Peptide deformylase, here from Actinomycetota, is the enzyme that removes the formyl group from the N-terminus of newly made bacterial proteins. The site on it consisted mostly of beta strands, with a short stretch of helix, and mixed aromatic and aliphatic side chains with many glutamates.

Target sequence: MAHEIRTFGDPVLKSRATPVKEFDDSLQKLAEEMLKIMRENDGVGLAANQIGRLKRILVAAYEEENGETVEFAVVNPKIEERSEETDKLEEGCLSLPGTRVDVERPTAVTITGQNPSGEPLRVEAEGLLARIFQHEIDHLDGVLILDRTDRESRKQAMREMRERNLARG

The starting design was an 86-residue minibinder: MELKYLGNNTYELIDEDGNRYIAVLLPGGRLLVNIIRADGSPGPEVIVFYRHNVFIVNDPKYSKEEFRELIRKLKELVRLIKRARQ

In silico complex, binder last:
Amino acid sequence: MAHEIRTFGDPVLKSRATPVKEFDDSLQKLAEEMLKIMRENDGVGLAANQIGRLKRILVAAYEEENGETVEFAVVNPKIEERSEETDKLEEGCLSLPGTRVDVERPTAVTITGQNPSGEPLRVEAEGLLARIFQHEIDHLDGVLILDRTDRESRKQAMREMRERNLARG
Amino acid sequence: MELKYLGNNTYELIDEDGNRYIAVLLPGGRLLVNIIRADGSPGPEVIVFYRHNVFIVNDPKYSKEEFRELIRKLKELVRLIKRARQ
């Protein structure tokens, strides 16, 4: 069963997700559903807010050099440390189709949380996965890439989305 | 520190403190690392995404300082394995 990815304008995207307290079968099913939706939409990350579920869970994927994809979930993710070094790279979002903006972020993070079985994790990440984690944790806090980019890029992105919506009628 | 190849995509490193790192390169480019502390007790299990320097430590009981030191040693392990595979 496929859930619809929520797009810009839906208030759920600006809502704060709540911590997961019970690590039960419904959480496992949610994680599996999120991974499936992410795969079907060629995404590298997804937050539960983006499918209308206000639980603090994110999923991520990356492609190995042999073409295989590695997928995982982090429940109750919290950034404990951020590098002082930052970089600015282009980001897109499944909830903002057709929109890409430059976002400046720390290049490395230390994250705590649990896996879907409730086992504690501490993750040291850099590069692409660090960026993905920060992007998805932002979603859990109701923050979009439009809120992280510069003012001119935000204005241009808003115009383009408005024009696309008007063209659709 | 000296990296030893044990066969079957498995490497061993003993650090300056006597801790043993047994690293298995899994299909798909993941590195599974089991740690045996110098006193013989088990350390945490670590999953490394080989080319991205991402370290997932299961059961992170380490203090902030101890975790940083663990990451430093794991980065050296990855560096040595990459050199050995060139």
């Amino acid at each position: 069963m496929a859930h619809e990815i929520r797009t810009f304008g839906d208030p759920v995207l600006k809502s704060r997700a709540t911590p997961v307290k019970e690590f039960d079968d419904s959480l496992q099913k949610l994680a599996e559903e999120m991974l499936k939706i992410m795969r079907e939409n060629d995404g590298v990350g997804l937050a539960a807010n983006q499918i209308g579920r206000l639980k603090r869970i994110l999923v991520a994927a990356y492609e190995e050099e042999n073409g295989e994809t590695v997928e995982f979930a982090v429940v109750n993710p919290k950034i404990e440390e951020r590098s002082e070094e930052t970089d600015k790279l282009e980001e897109g979002c499944l909830s903002l189709p057709g929109t890409r903006v430059d976002v400046e972020r720390p290049t490395a993070v230390t994250i705590t949380g649990q896996n879907p079985s409730g086992e504690p994790l501490r993750v040291e990440a850099e590069g692409l996965l660090a960026r993905i984690f920060q992007h998805e944790i932002d979603h859990l806090d109701g923050v979009l890439i439009l809120d992280r980019t510069d003012r001119e890029s935000r204005k241009q992105a808003m115009r383009e989305m408005r024009e696309r919506n008007l063209a659709r009628g | 520190m000296e990296l030893k190849y044990l066969g079957n995509n498995t490497y061993e490193l003993i650090d300056e403190d006597g801790n043993r790192y047994i690293a298995v390169l899994l299909p798909g480019g993941r590195l599974l690392v089991n740690i045996i502390r110098a006193d013989g007790s088990p350390g945490p299990e670590v999953i490394v995404f080989y080319r991205h320097n991402v370290f997932i430590v299961n059961d992170p009981k380490y203090s902030k300082e101890e975790f940083r030191e663990l990451i430093r040693k794991l980065k050296e392990l990855v560096r040595l394995i990459k050199r050995a595979r060139q």

Binding was never measured, and every structure and outcome described here came from computational prediction. Each variant was made from, and compared with, the best design so far, called the parent.

The first variant had asparagine in place of Phe49, a binder strand residue that lay against the target's Tyr62, Val70 and Phe72. Predicted affinity decreased. The variant had no reliable modelled position on the target, but a small polar amide was probably a poor substitute for a ring among those hydrophobic side chains.

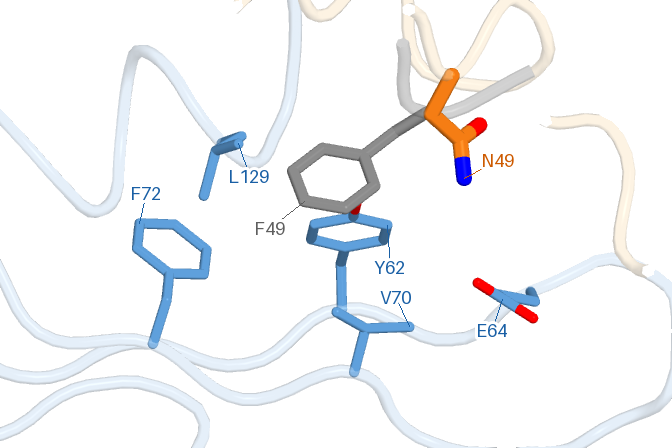
Asparagine (orange) in place of the binder's Phe49 (gray), with target residues including Tyr62, Val70 and Phe72 in blue. The close-ups each come from a single predicted structure, whose polar contacts are dashed; the text follows the consensus of the predictions, so the two can differ.

Next came alanine in place of Phe67, which reached from the binder's helix to the target's Thr110, Arg122 and Glu124. This was predicted to be damaging. The binding geometry was uncertain, though a methyl group presumably could not cover the nonpolar parts of those side chains as the ring had.

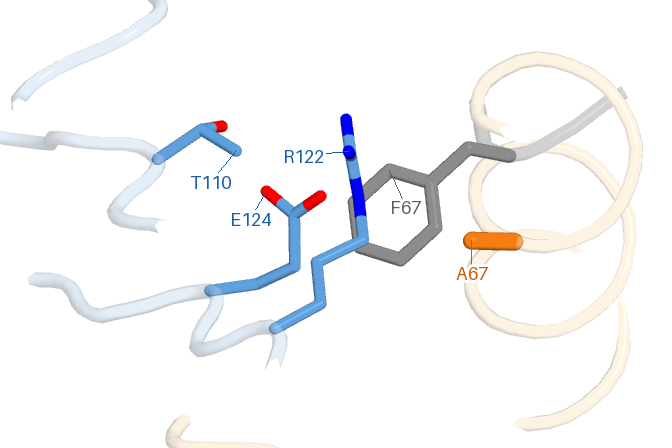
Alanine in place of Phe67, with the target's Thr110, Arg122 and Glu124.

One variant combined serine in place of Gly28, glutamine in place of Pro60, methionine in place of Phe67 and lysine in place of Arg68. Gly28 had grazed the target around Glu64 and Glu68, Pro60 had rested on target Pro120 and Arg122, and Arg68, next to Phe67, had formed a salt bridge with target Glu81. The set was computed to be unfavorable. No dependable complex emerged, and no single edit could be blamed.

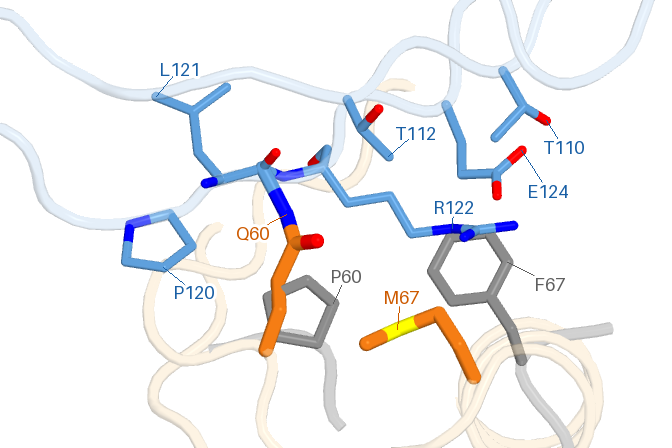
Glutamine in place of Pro60 and methionine in place of Phe67, with the target's Thr110, Pro120, Arg122 and Glu124.

Another had threonine in place of Arg30, aspartate in place of Ile56, isoleucine in place of Pro60 and aspartate in place of Phe67. The strand residues Arg30 and Ile56 had touched the target's Val70 and Val123, respectively, while the other two shared its Arg122. Predicted affinity decreased sharply. The new contacts could not be established, but putting two negative charges at hydrophobic positions facing an acidic surface was a plausible cause.

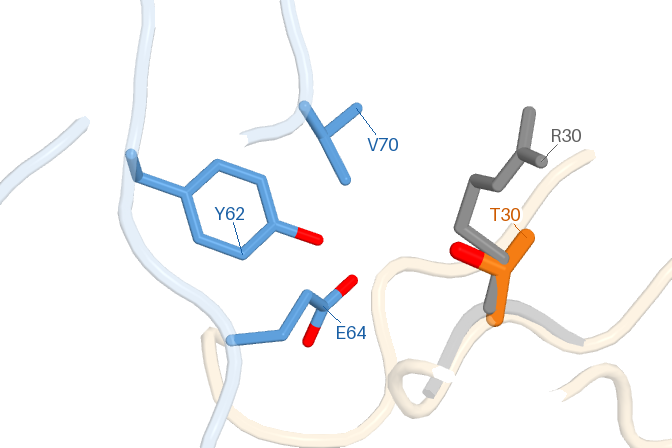
Threonine in place of Arg30, overlaid on the parent's pose, with the target's Tyr62, Glu64 and Val70.

Phenylalanine in place of Arg30 and threonine in place of Ile56 altered the same contacts with target Val70 and Val123. The pair was predicted to diminish binding greatly, and its placement was again unclear. Both variants that made position 56 more polar fared badly, but both also removed Arg30, so either loss could have mattered.

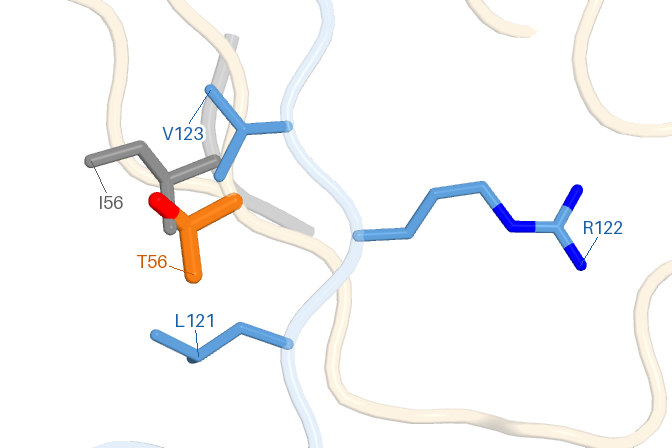
Threonine in place of Ile56, overlaid on the parent's pose, with the target's Leu121, Arg122 and Val123.

Tyrosine in place of Phe67 added a hydroxyl to the ring lying on target Thr110, Arg122 and Glu124. The edit was expected to reduce affinity. Without a trustworthy structure, one could only guess that the hydroxyl lacked room or a hydrogen-bonding partner.

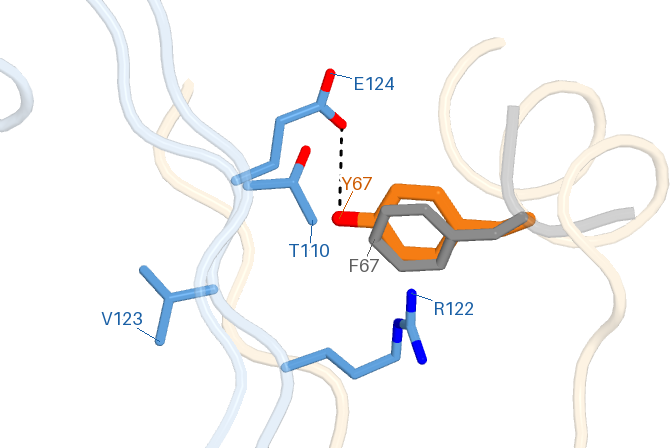
Tyrosine in place of Phe67, with the target's Thr110, Arg122 and Glu124.

Threonine in place of Val54 changed the binder strand that paired with the target's, at a side chain touching target Ala125 and Leu129. Predicted affinity increased greatly, and this variant became the parent. Thr54 kept both contacts and added a hydrogen bond to the backbone of target Glu126. Threonine has nearly the shape of valine, which likely let it gain a polar bond without sacrificing fit. Elsewhere, binder Arg30 gained a salt bridge to target Glu64, and binder His52 reached target Leu128.

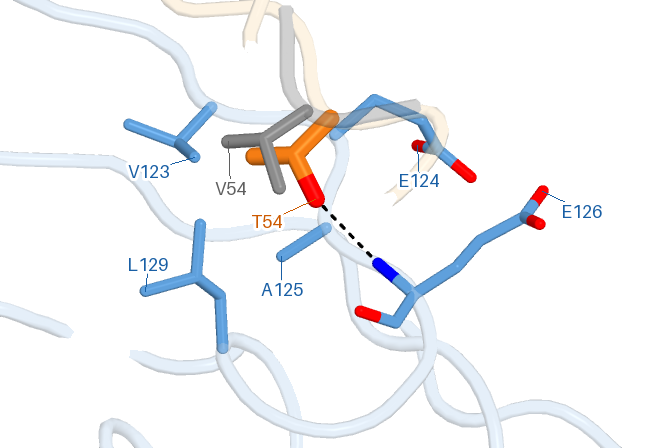
Threonine in place of Val54, with the target's Ala125, Glu126 and Leu129.

In this parent, the binder's Phe49 touched target Tyr62, Val70, Phe72 and Leu129. Serine in place of Phe49 was predicted to be damaging. It hydrogen-bonded to target Glu64 but kept only Tyr62 of the ring's partners, and the binder also lost the new Thr54 hydrogen bond and Arg30 salt bridge. As with asparagine, a small polar group apparently could not replace broad hydrophobic cover.

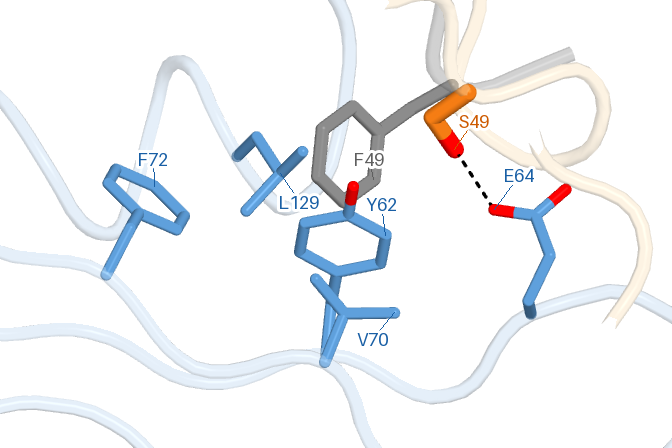
Serine in place of Phe49, with the target's Tyr62, Glu64, Val70, Phe72 and Leu129.

Phenylalanine in place of His52 came together with serine in place of Phe55. The loop histidine had leaned on target Tyr62, Leu128 and Leu129, while Phe55 had met target Glu124 through both backbone and side chain. The combination was computed to be unfavorable. Phe52 kept the histidine's partners, whereas Ser55 retained only the backbone hydrogen bond, and binder Phe49 lost touch with target Phe72. Reduced packing may have been responsible, though neither edit was tested alone.

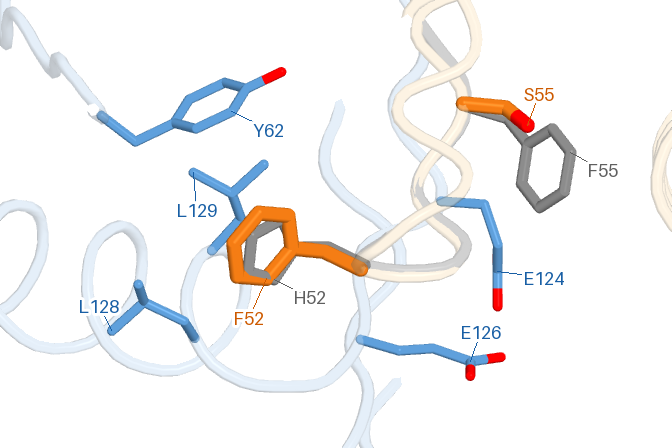
Phenylalanine in place of His52 and serine in place of Phe55, with the target's Tyr62, Glu124, Leu128 and Leu129.

Alanine in place of Gly28 added a methyl to a binder loop that skimmed target Tyr62 and Glu64 through Asn66. It was predicted to be tolerated, with no clear gain, and was not kept. Ala28 touched target Glu68 and hydrogen-bonded to it through its own backbone. Meanwhile, binder Arg51 stopped packing against target Glu65 and took over Arg30's salt bridge to target Glu64, so gains and losses may have cancelled.

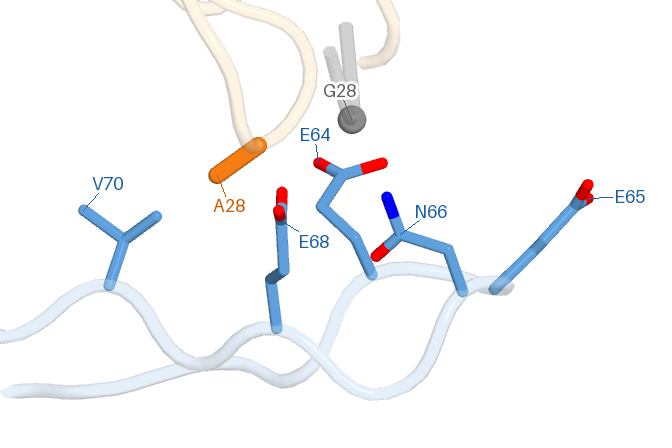
Alanine in place of Gly28, with the target's Glu64, Glu65, Asn66 and Glu68.

Next door, alanine in place of Gly29 changed a residue with no consistent target contact. Predicted affinity stayed about level, and the parent was retained. The methyl only brushed target Glu64, which lost its salt bridge to binder Arg30; the loop seemed to have room for alanine but little use for it alone.

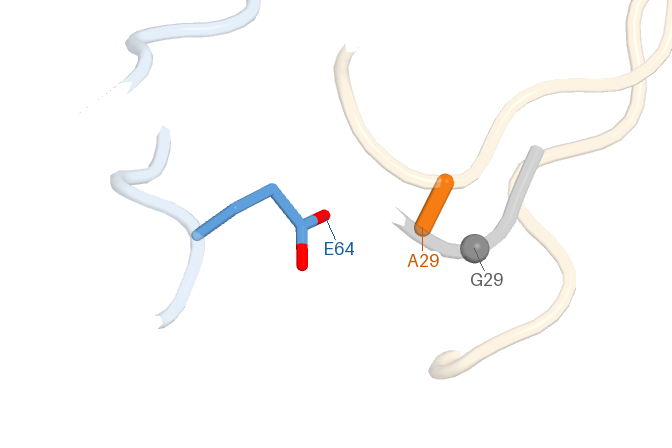
Alanine in place of Gly29, with the target's Glu64.

Alanines in place of both Gly28 and Gly29 were then combined with threonine in place of Ile22, which had no lasting target contact, and arginine in place of Lys64, a helix residue salt-bridged to target Glu81. The set was predicted to be advantageous, and all four edits were carried forward. Arg64 kept the bridge, both alanines lightly touched target Tyr62, Thr22 stayed out of the interface, and Arg30 lost its bridge to target Glu64. These contacts did not explain the gain.

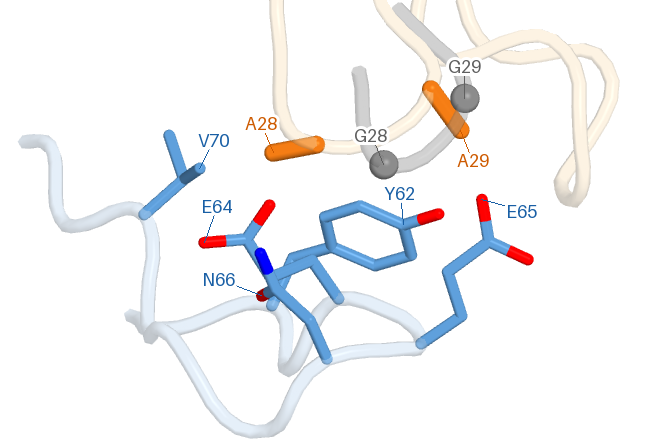
Alanines in place of Gly28 and Gly29, with the target's Tyr62, Glu64 and Val70.

The following variant had histidine in place of Phe55, whose ring lay on target Glu124, and lysine in place of Arg64, the partner of target Glu81. It was expected to reduce affinity substantially. His55 held the backbone hydrogen bond but lost the side-chain packing, while Lys64 preserved the salt bridge. The parallel with Ser55 suggested that the phenyl ring mattered, although the return to lysine could also have contributed.

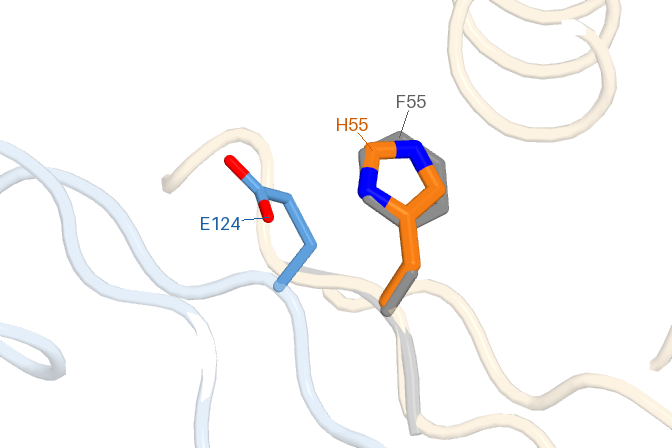
Histidine in place of Phe55, with the target's Glu124.

Tryptophan in place of Phe67 enlarged a ring that now rested on target Arg122 and Glu124. This was computed to be roughly neutral, so phenylalanine stayed. Trp67 kept both contacts and hydrogen-bonded to that glutamate. Given the alanine and tyrosine results, the position seemed to want a ring while being selective about where a polar group sat.

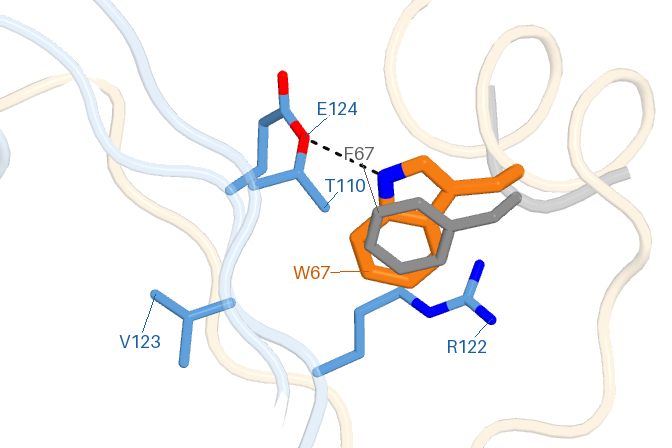
Tryptophan in place of Phe67, with the target's Thr110, Arg122 and Glu124.

Two loop edits came together: asparagine in place of Arg51, which had been salt-bridged to target Glu65, and glycine in place of Lys61, which had no stable partner on the target. They were predicted to boost binding, and both entered the parent. Asn51 hydrogen-bonded to target Glu64, and Gly61 grazed target Arg122. Binder Asp59 settled against target Leu121 and Arg122 as binder Pro60 left that arginine. Glycine's flexibility may have let the loop reseat, but its effect could not be separated from the asparagine's.

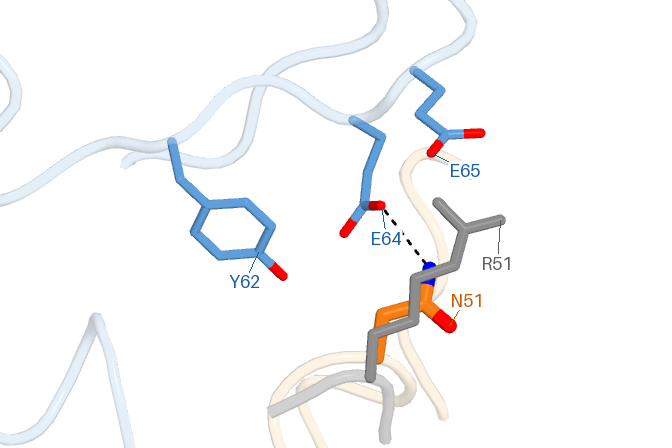
Asparagine in place of Arg51, with the target's Tyr62, Glu64 and Glu65.

Another variant carried glycine in place of Ala28, alanine in place of Phe49, isoleucine in place of Val57 and aspartate in place of Gly61. Ala28 had contacted target Glu68, Phe49 had covered the hydrophobic patch, and Val57 had paired backbones with target Arg122, which Gly61 brushed. Predicted affinity decreased steeply. The backbone bonds at 28 and 57 survived, but Gly28 lost its packing, Ala49 reached only target Tyr62, Asp61 found no steady partner, and Asp59 gave up its recent contacts. Losing the ring at 49 probably contributed, given the earlier single edits there.

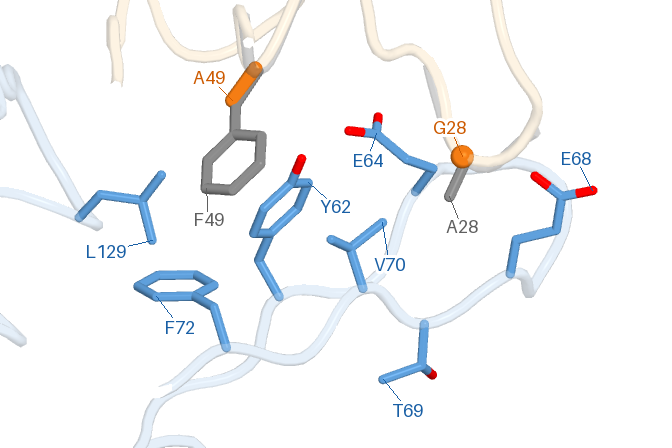
Glycine in place of Ala28 and alanine in place of Phe49, with the target's Tyr62, Glu68, Val70, Phe72 and Leu129.

Isoleucine in place of Gly61, beside target Arg122, was paired with valine in place of Ile71, a helix residue touching target Glu124. The result was computed to be strongly unfavorable. Val71 still reached that glutamate, but Ile61 made no persistent contact. Although binder Pro60 gained contact with target Pro120, Asp59 no longer packed against target Leu121 and Arg122, and binder Asn53 lost its hydrogen bond to target Glu126. Both variants that replaced Gly61 undid the Asp59 packing, hinting that this loop shape relied on glycine.

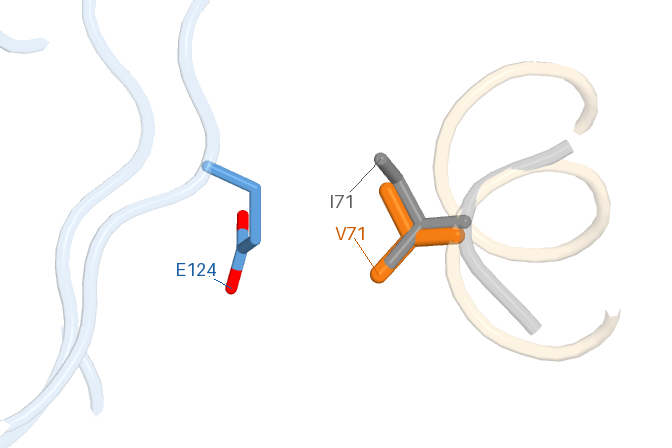
Valine in place of Ile71, with the target's Glu124.

The best design overall was the variant that introduced Asn51 and Gly61, having inherited Thr22, Ala28, Ala29, Thr54 and Arg64. Its interface was modelled with confidence, and it was predicted to bind far better than the start.

Final sequence: MELKYLGNNTYELIDEDGNRYTAVLLPAARLLVNIIRADGSPGPEVIVFYNHNTFIVNDPGYSREEFRELIRKLKELVRLIKRARQ

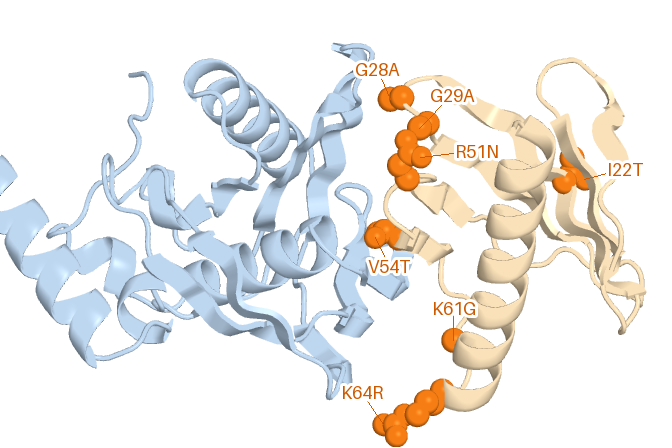
The final complex, with the target pale blue, the binder pale orange and side chains that differ from the start as orange spheres.

For this target, the predictions favored a binder that paired backbones with target Glu124, Arg122 and Pro120, here through binder positions 55, 57 and 59. Threonine at binder position 54 gave the only gain traceable to one edit, combining packing with a hydrogen bond to the target's backbone. Aromatic rings flanked the pairing: phenylalanine at 49 for target Tyr62, Val70, Phe72 and Leu129, and phenylalanine or tryptophan at 67 for target Arg122 and Glu124.

Combined edits gave more tentative support to the binder's Phe55, a hydrophobic residue at 56, and Asn51 with Gly61. Small residues fitted at 28 and 29, while the binder's basic Arg64, Arg68 and Lys75 complemented target Glu81 and Glu126. The predictions argued against small polar residues at 49, alanine or tyrosine at 67 and, less certainly, polar replacements at 55 and 56 or the loss of Gly61. A new hydrogen bond appeared most useful when the packing around it survived.